Editing a minibinder against a SiaC family protein

The target was a SiaC family regulatory phosphoprotein domain-containing protein from Alphaproteobacteria.

Target sequence: MTTIFSSCGPPSDCWDVMEIISKKSNRMPGVSHDVEAGLVTINGEAYPEDVTASFEPIIESLSEILAGPEARPVEIRFELQYFNSGSSRKILEIIRLIETAPVAHKVSWVADPEDDEMIDHGNRFSRAVPDLAFAIVEEEL

Starting binder: GRRRVIIYFNSRNPEALYYAVMSFLREAIEEGDYEAIERIAYRMAQLMKDDPEVAEFFLRKLAEAQ

Predicted complex (target, then binder):
Amino acid sequence: MTTIFSSCGPPSDCWDVMEIISKKSNRMPGVSHDVEAGLVTINGEAYPEDVTASFEPIIESLSEILAGPEARPVEIRFELQYFNSGSSRKILEIIRLIETAPVAHKVSWVADPEDDEMIDHGNRFSRAVPDLAFAIVEEEL
Amino acid sequence: GRRRVIIYFNSRNPEALYYAVMSFLREAIEEGDYEAIERIAYRMAQLMKDDPEVAEFFLRKLAEAQ
Repeated sequence: MTTIFSSCGPPSDCWDVMEIISKKSNRMPGVSHDVEAGLVTINGEAYPEDVTASFEPIIESLSEILAGPEARPVEIRFELQYFNSGSSRKILEIIRLIETAPVAHKVSWVADPEDDEMIDHGNRFSRAVPDLAFAIVEEEL
Repeated sequence: GRRRVIIYFNSRNPEALYYAVMSFLREAIEEGDYEAIERIAYRMAQLMKDDPEVAEFFLRKLAEAQ
């Protein structure tokens, strides 16, 4: 977990905390946690060669944010442009982790309005987790 | 470029649905996003129209917020 401090002036104890959980790469989305905003953002594309190994650290870190002893309600925002079938299973695993956490979180699934396939993925995921607060948001990425 | 925010709520649990609707509605109000406010209100009305249990839960929660 990498913590990045943005915009804080030097003379204060102000903490605008952005935690980098996973750096965005060619084959894996970036995952970041804006602690003050209560927002976890998962953005990019997911098609790693080793799906389990690539997602394991993300899932471990998210488990702590979602269900750890200091967990607080957060929005998990998915801004994905593409993912392969192997990654789809891991994304569903993350979404189920969010649903079953003892803290009430919410999901926004963000997709370009012209990307019918990604919108369809969001609808499919939302139907798999009927107890989770889940919104489909059409927005240009 | 074109930017359009369309919000859909697919939760089946009335409580989860209520919190999702209200959470996004409050956000839209704070941002002054009138188009989002209208779309969320429309979706809420449709959810209540389609399911009496949802309607009853929403009305009860809204009354409690008074």

All structures and binding effects here were computed, and none has been checked by experiment.

The first mutant was Y8F/F24V. Binder Y8 paired its backbone with target I136 and hydrogen-bonded to E138, while binder F24, on the first helix, lay against target K106, S108 and A135. My guess from the models was that the pair weakened binding. No reliable complex emerged, and either the missing hydroxyl or the smaller helix side chain could have been responsible.

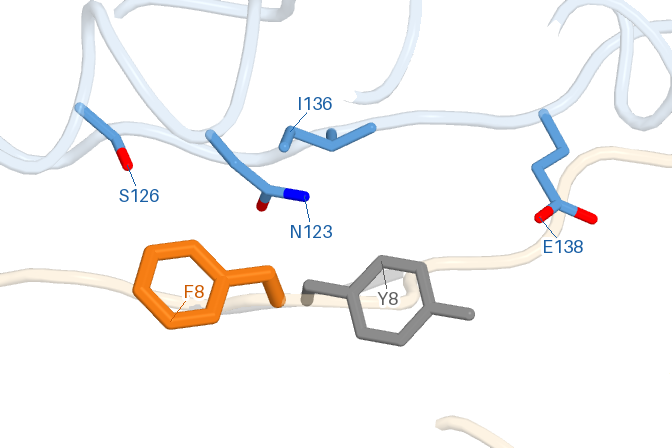
Y8F near target N123, S126, I136 and E138, with the old side chain gray, the new one orange and target residues blue. Here and below, any dashes link polar atoms that lie close in one sampled model; the text counts only contacts that most of the models share.

Y8I/S11P replaced the same tyrosine along with binder S11, a loop residue hydrogen-bonded to the backbone of target L132. If tested, it was expected to fall behind the starting binder, still the working design. Its placement was uncertain. Proline cannot donate a hydrogen bond, a plausible cost, although the tyrosine was lost too.

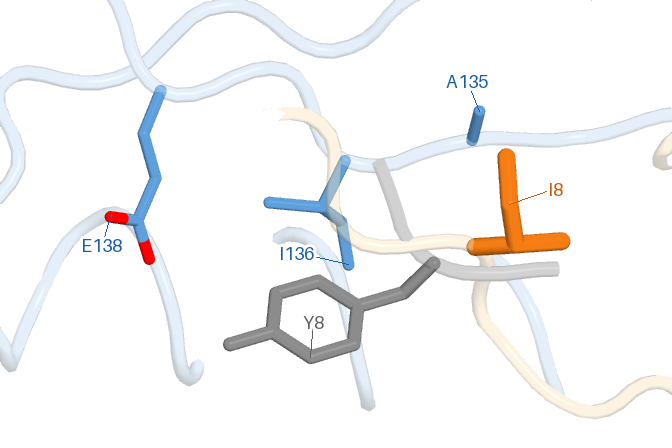
Y8I beside target A135, I136 and E138.

F9M/S11T changed binder F9, which rested on target A135, and the serine that bonded to target L132. With these edits, the hold on the target was predicted to weaken. The model found no convincing arrangement; perhaps flexible methionine replaced the ring poorly, or threonine's extra methyl crowded the loop.

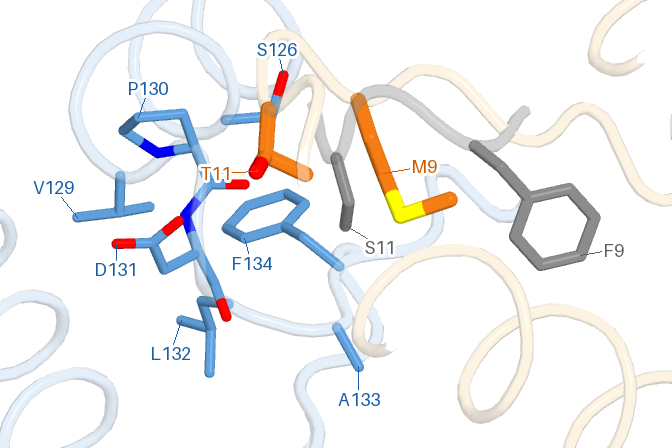
F9M/S11T laid onto the earlier design's pose, with target S126 and V129 through F134.

S23D put an acid on the binder helix where serine had touched and hydrogen-bonded to target K106. My reading of the prediction was that it weakened binding. A salt bridge might have seemed likely, but no dependable complex formed. Aspartate is short and a poor helix former, which may have outweighed its charge.

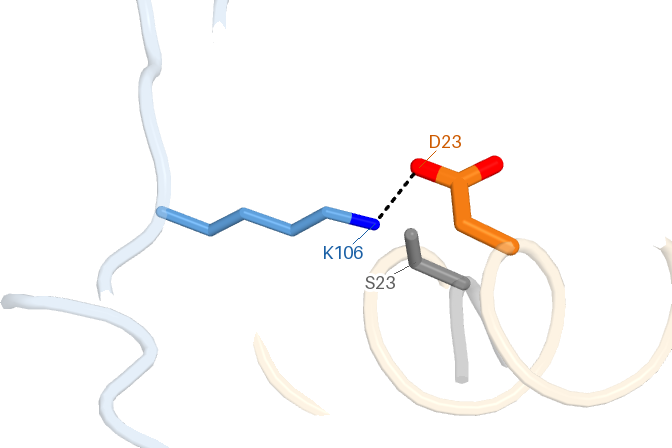
S23D next to target K106.

R2S/N13A altered two binder loops. R2 only grazed target E140, whereas binder N13 made a backbone hydrogen bond to target P130 and leaned on D131. In a test, this mutant was expected to trail the working design. Its position was unresolved, but both edits shortened side chains near target acids, and one removed a possibly useful positive charge.

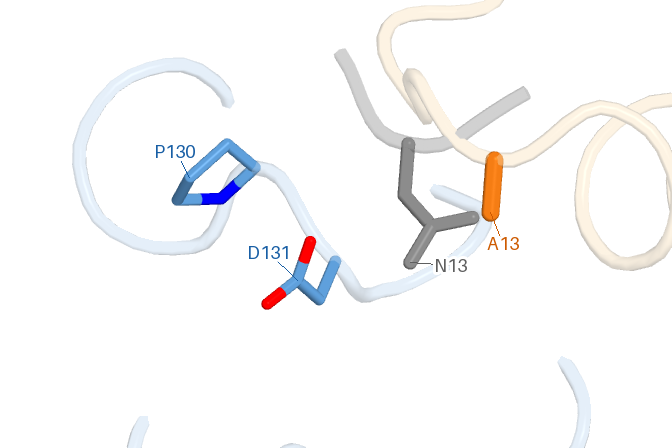
N13A with target P130 and D131.

R12E/E27L reversed the charge of binder R12, which lay against target P130 and bonded to its backbone, and removed binder E27 from beside the like-charged target E75. Contact with the target was predicted to weaken. Without a trustworthy structure, I could only suspect that a new acid near target D131 cost more than any relief at E75.

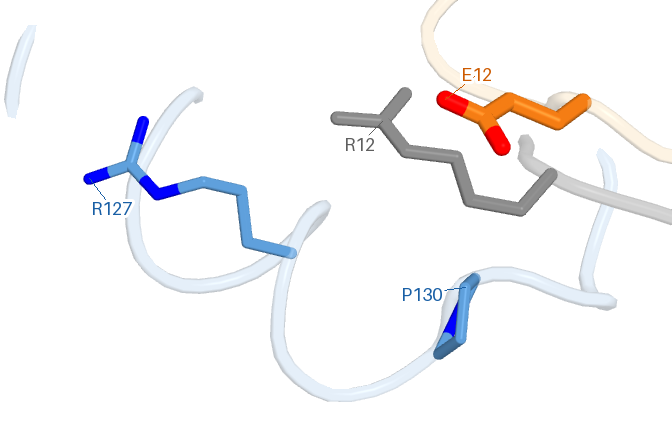
R12E near target R127 and P130.

In R4K/N10K, binder R4 had brushed target E138 and E139, and binder N10, on the strand, had hydrogen-bonded to target N123 and S126. My guess from the models was that the pair strengthened binding, and it became the working design. K10 kept the bond to target N123, lay along S126, F134 and I136, and paired its backbone with F134. Binder K4 only skimmed target E138. Elsewhere, binder A16 gained contact with target A133 and binder F24 traded target S108 for V137, while binder I6 and Y8 lost some packing. Lysine's long stem and polar tip seemed to suit position 10, though neither edit was tried alone.

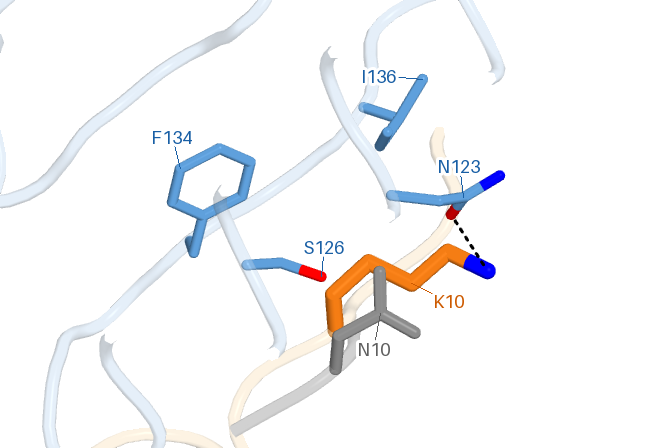
N10K among target N123, S126, F134 and I136.

I6V/A16S changed binder I6, whose backbone paired with target E138, and binder A16, now resting on target A133. If tested, it was expected to finish far behind the working design. The binder could not be placed reliably. A hydroxyl in a snug nonpolar contact was one plausible cause, but the shorter strand residue could not be excluded.

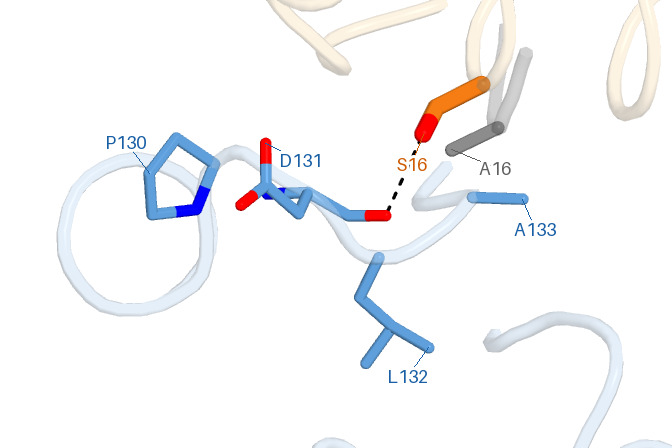
A16S beside target P130, D131, L132 and A133.

Y8R/F24Y replaced binder Y8, paired with target I136 and lying on E138, and binder F24, which covered target A135 and V137. With both applied, binding was predicted to weaken. R8 kept the backbone pairing and formed a salt bridge with target E138, while Y24 kept the ring's contacts and added a hydrogen bond to target S108. These apparently favorable contacts did not explain the decline.

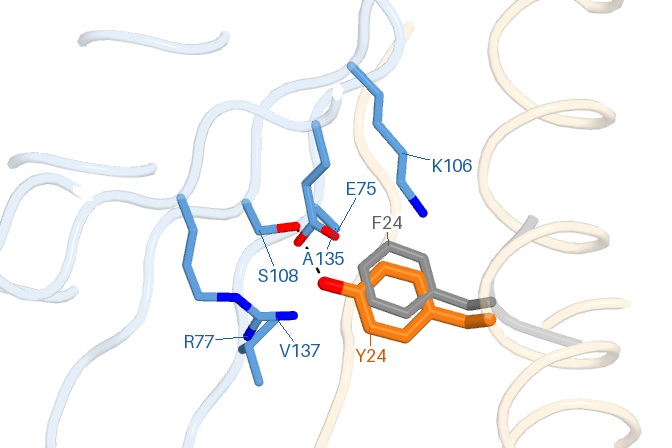
F24Y with target K106, S108, A135 and V137 among its neighbors.

Y8R was then made alone, again taking the ring off target E138. I read the prediction as a large loss of binding, and the complex was no longer well defined. By comparison, F24Y seemed to have cushioned the arginine edit, perhaps through its bond to target S108. In this background, a flat ring apparently served better than a flexible, complementary charge.

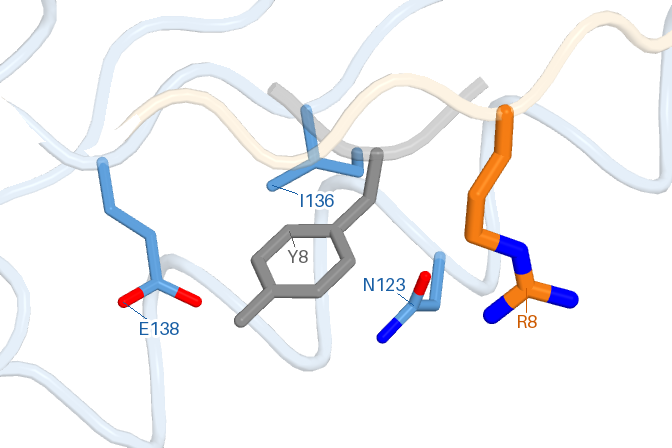
Y8R near target N123, I136 and E138.

F9L/A20S altered binder F9, against target A135, and binder A20, against target A133. In a test, it was expected to fall well short of the working design. No credible complex was obtained. Losing a ring and adding a hydroxyl may together have spoiled the nonpolar cover over these two target alanines.

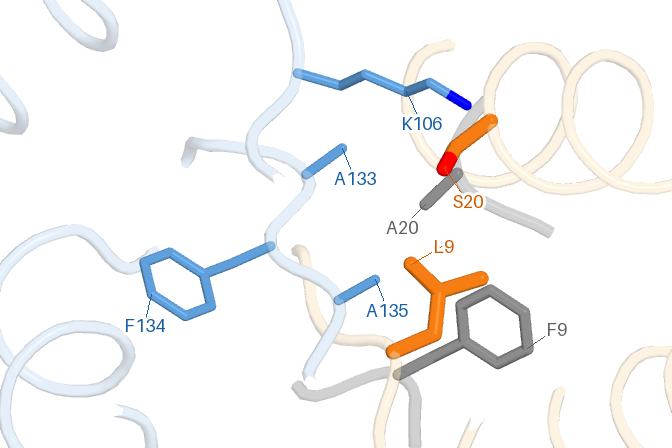
F9L/A20S with target K106, A133, F134 and A135.

K10E/A16F reversed the charge of binder K10, which reached target N123 across S126, F134 and I136, and enlarged binder A16 against target A133. The grip on the target was predicted to weaken sharply. The docking was uncertain, but phenylalanine may have been too bulky for the alanine's space, and glutamate may have suited this acid-rich target poorly.

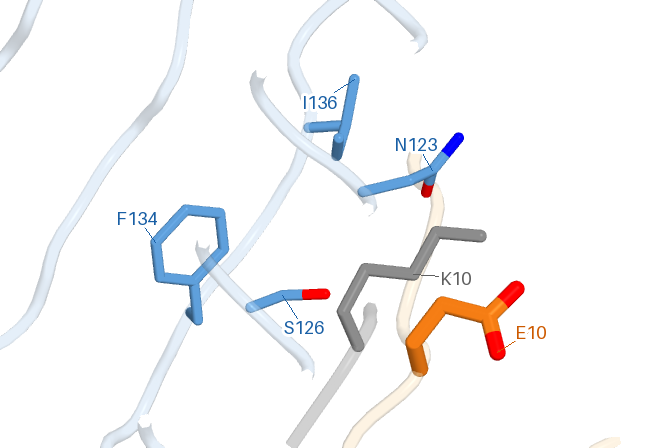
K10E laid onto the earlier design's pose, with target N123, S126, F134 and I136.

K10Y/S23E replaced that same lysine and binder S23, which touched target K106. My guess from the models was that it weakened binding. Y10 preserved the hydrogen bonds to target N123 and F134 but no longer packed against F134. Binder E23 hardly reached target K106, although binder S11 gained a bond to the backbone of target D131. Poorer packing at either edited site was a possible cause, and again an acid at position 23 brought no evident reward.

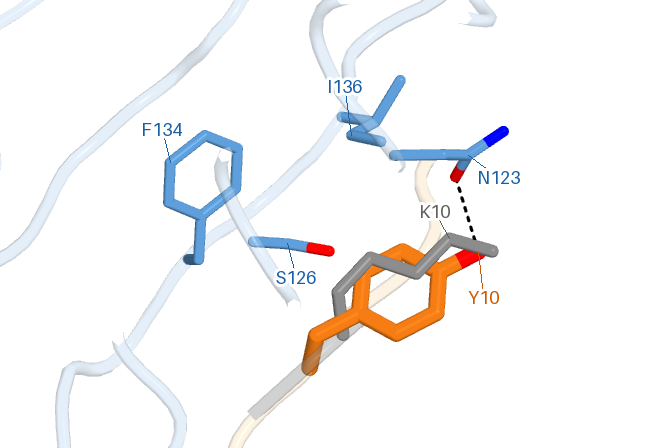
K10Y among target N123, S126, F134 and I136.

I6K/E30R changed binder I6, which met target E138 through its backbone, and binder E30, which had no lasting target contact. If tested, it was expected to come out ahead, and it became the working design. K6 kept the backbone bond, R30 still made no steady contact, and binder Y19 gained a hydrogen bond to the backbone of target A104. The edited residues' contacts did not explain the gain, though added positive charge may have complemented the target's acidic E138 to E140 stretch.

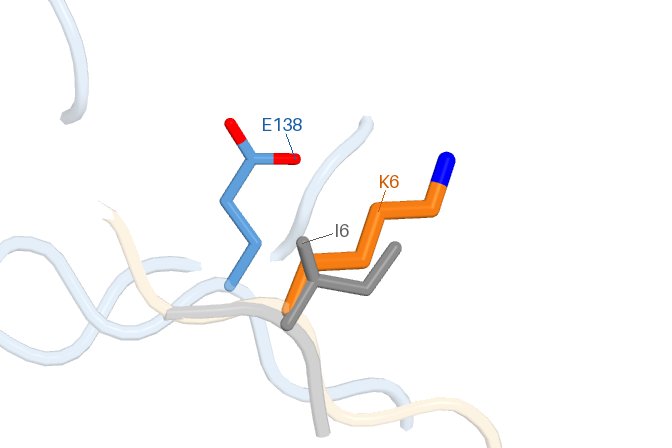
I6K beside target E138.

N13Y/Y19S enlarged binder N13, which leaned on target D131, and trimmed binder Y19, which bonded to target A104 and lay against K106. With these edits, binding was predicted to drop steeply. The model gave no settled placement. Serine probably could not span the gap to target A104, and a ring at binder position 13 may have crowded the loop.

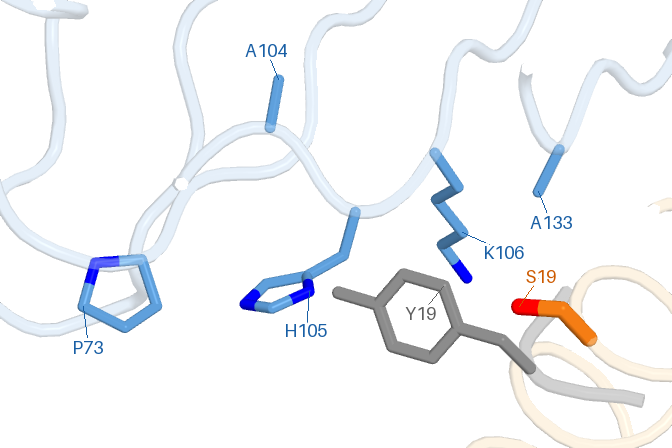
Y19S near target P73, A104, H105, K106 and A133.

A20I enlarged a binder helix residue that by then only grazed target A133. My reading of the prediction was that it strengthened binding, and it was carried forward. I20 nestled against target K106, A133, F134 and A135, while binder S11 gained a hydrogen bond to the backbone of target D131 and binder Y19 gained one to target K106. As a lone edit it earned the credit, most likely by filling an underpacked space with nonpolar bulk.

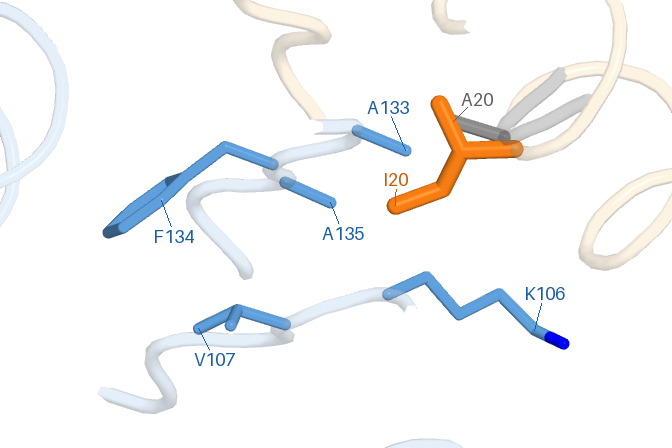
A20I with target K106, V107, A133, F134 and A135.

K4R/Y8R changed binder K4, now paired through its backbone with target E140, and binder Y8, still resting on target E138. In a test, it was expected to run about level with the working design, and it was not kept. R4 lay against target V137 and formed a salt bridge with E139, but approached the like-charged R77. Binder R8 retained only the backbone bond to target I136. Binder R3 exchanged its salt bridge to target E139 for a backbone bond to E140, and binder V5 gained contacts with target P113 and E138. This rearrangement may have offset the loss of the tyrosine, so costly earlier.

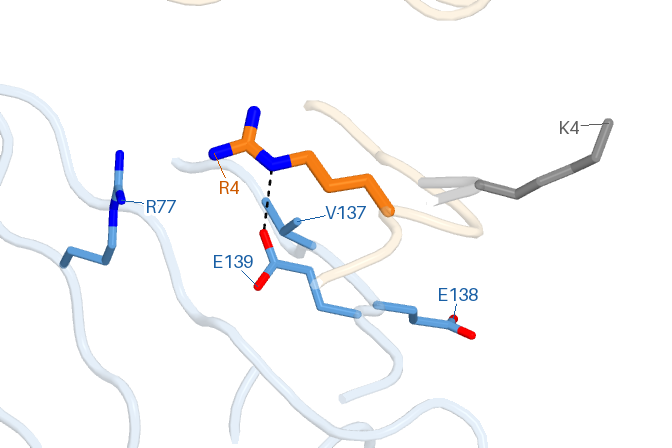
K4R with the old binder laid onto the new pose, near target R77, V137, E138 and E139.

V5I slightly enlarged a binder strand residue that lay against target E139. With it applied, binding was predicted to stay about the same, and valine was retained. I5 touched the same residue, so the extra carbon apparently found nothing new to cover.

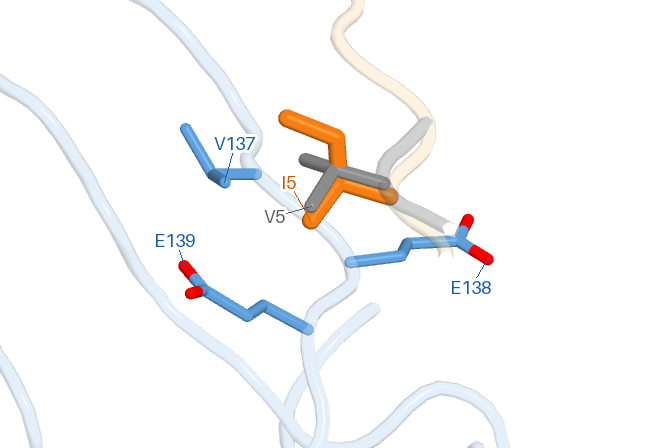
V5I beside target V137, E138 and E139.

The best design carried R4K/I6K/N10K/A20I/E30R. Its interface was modeled with confidence, and its predicted binding was far better than that of the starting binder.

Final binder: GRRKVKIYFKSRNPEALYYIVMSFLREAIREGDYEAIERIAYRMAQLMKDDPEVAEFFLRKLAEAQ

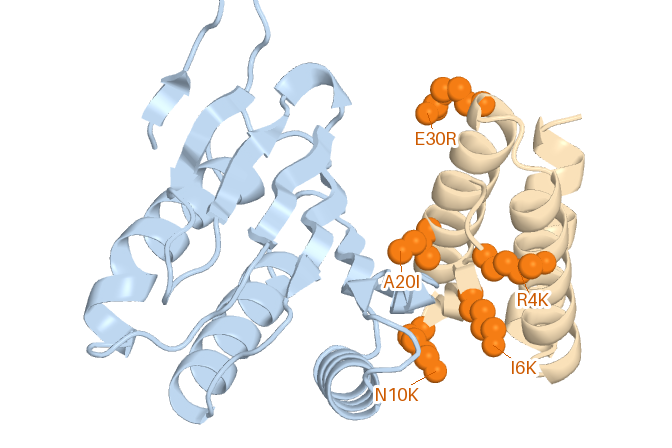
The whole final complex, with the target pale blue, the binder pale orange and the side chains that differ from the start as orange spheres.

Overall, the predictions favored a binder that paired its backbone with the target's strand, with binder positions 4, 6, 8 and 10 meeting target E140, E138, I136 and F134. Lysine was preferred at binder position 10, where it combined packing with a hydrogen bond to target N123. Tyrosine was the safest choice at 8, and position 5 accepted valine or isoleucine. Positive residues appeared to suit the nearby acids, with binder R3 bridging to target E139 and binder R12 to target D131, while the small, polar binder S11 bonded to the target backbone from P130 to L132.

The models also favored nonpolar cover over target A133, A135 and V137, supplied by binder F9, a small A16, a larger I20 and F24. Of these, isoleucine at 20 had the clearest support. Binder Y19 provided the reach to target A104 and K106. The predictions argued against aspartate at binder position 23 and, less certainly because the edits came in pairs, against glutamate at 10, 12 or 23, serine at 16, 19 or 20, bulk at 16, loss of the rings at 9 or 24, and replacement of the loop's S11 or N13.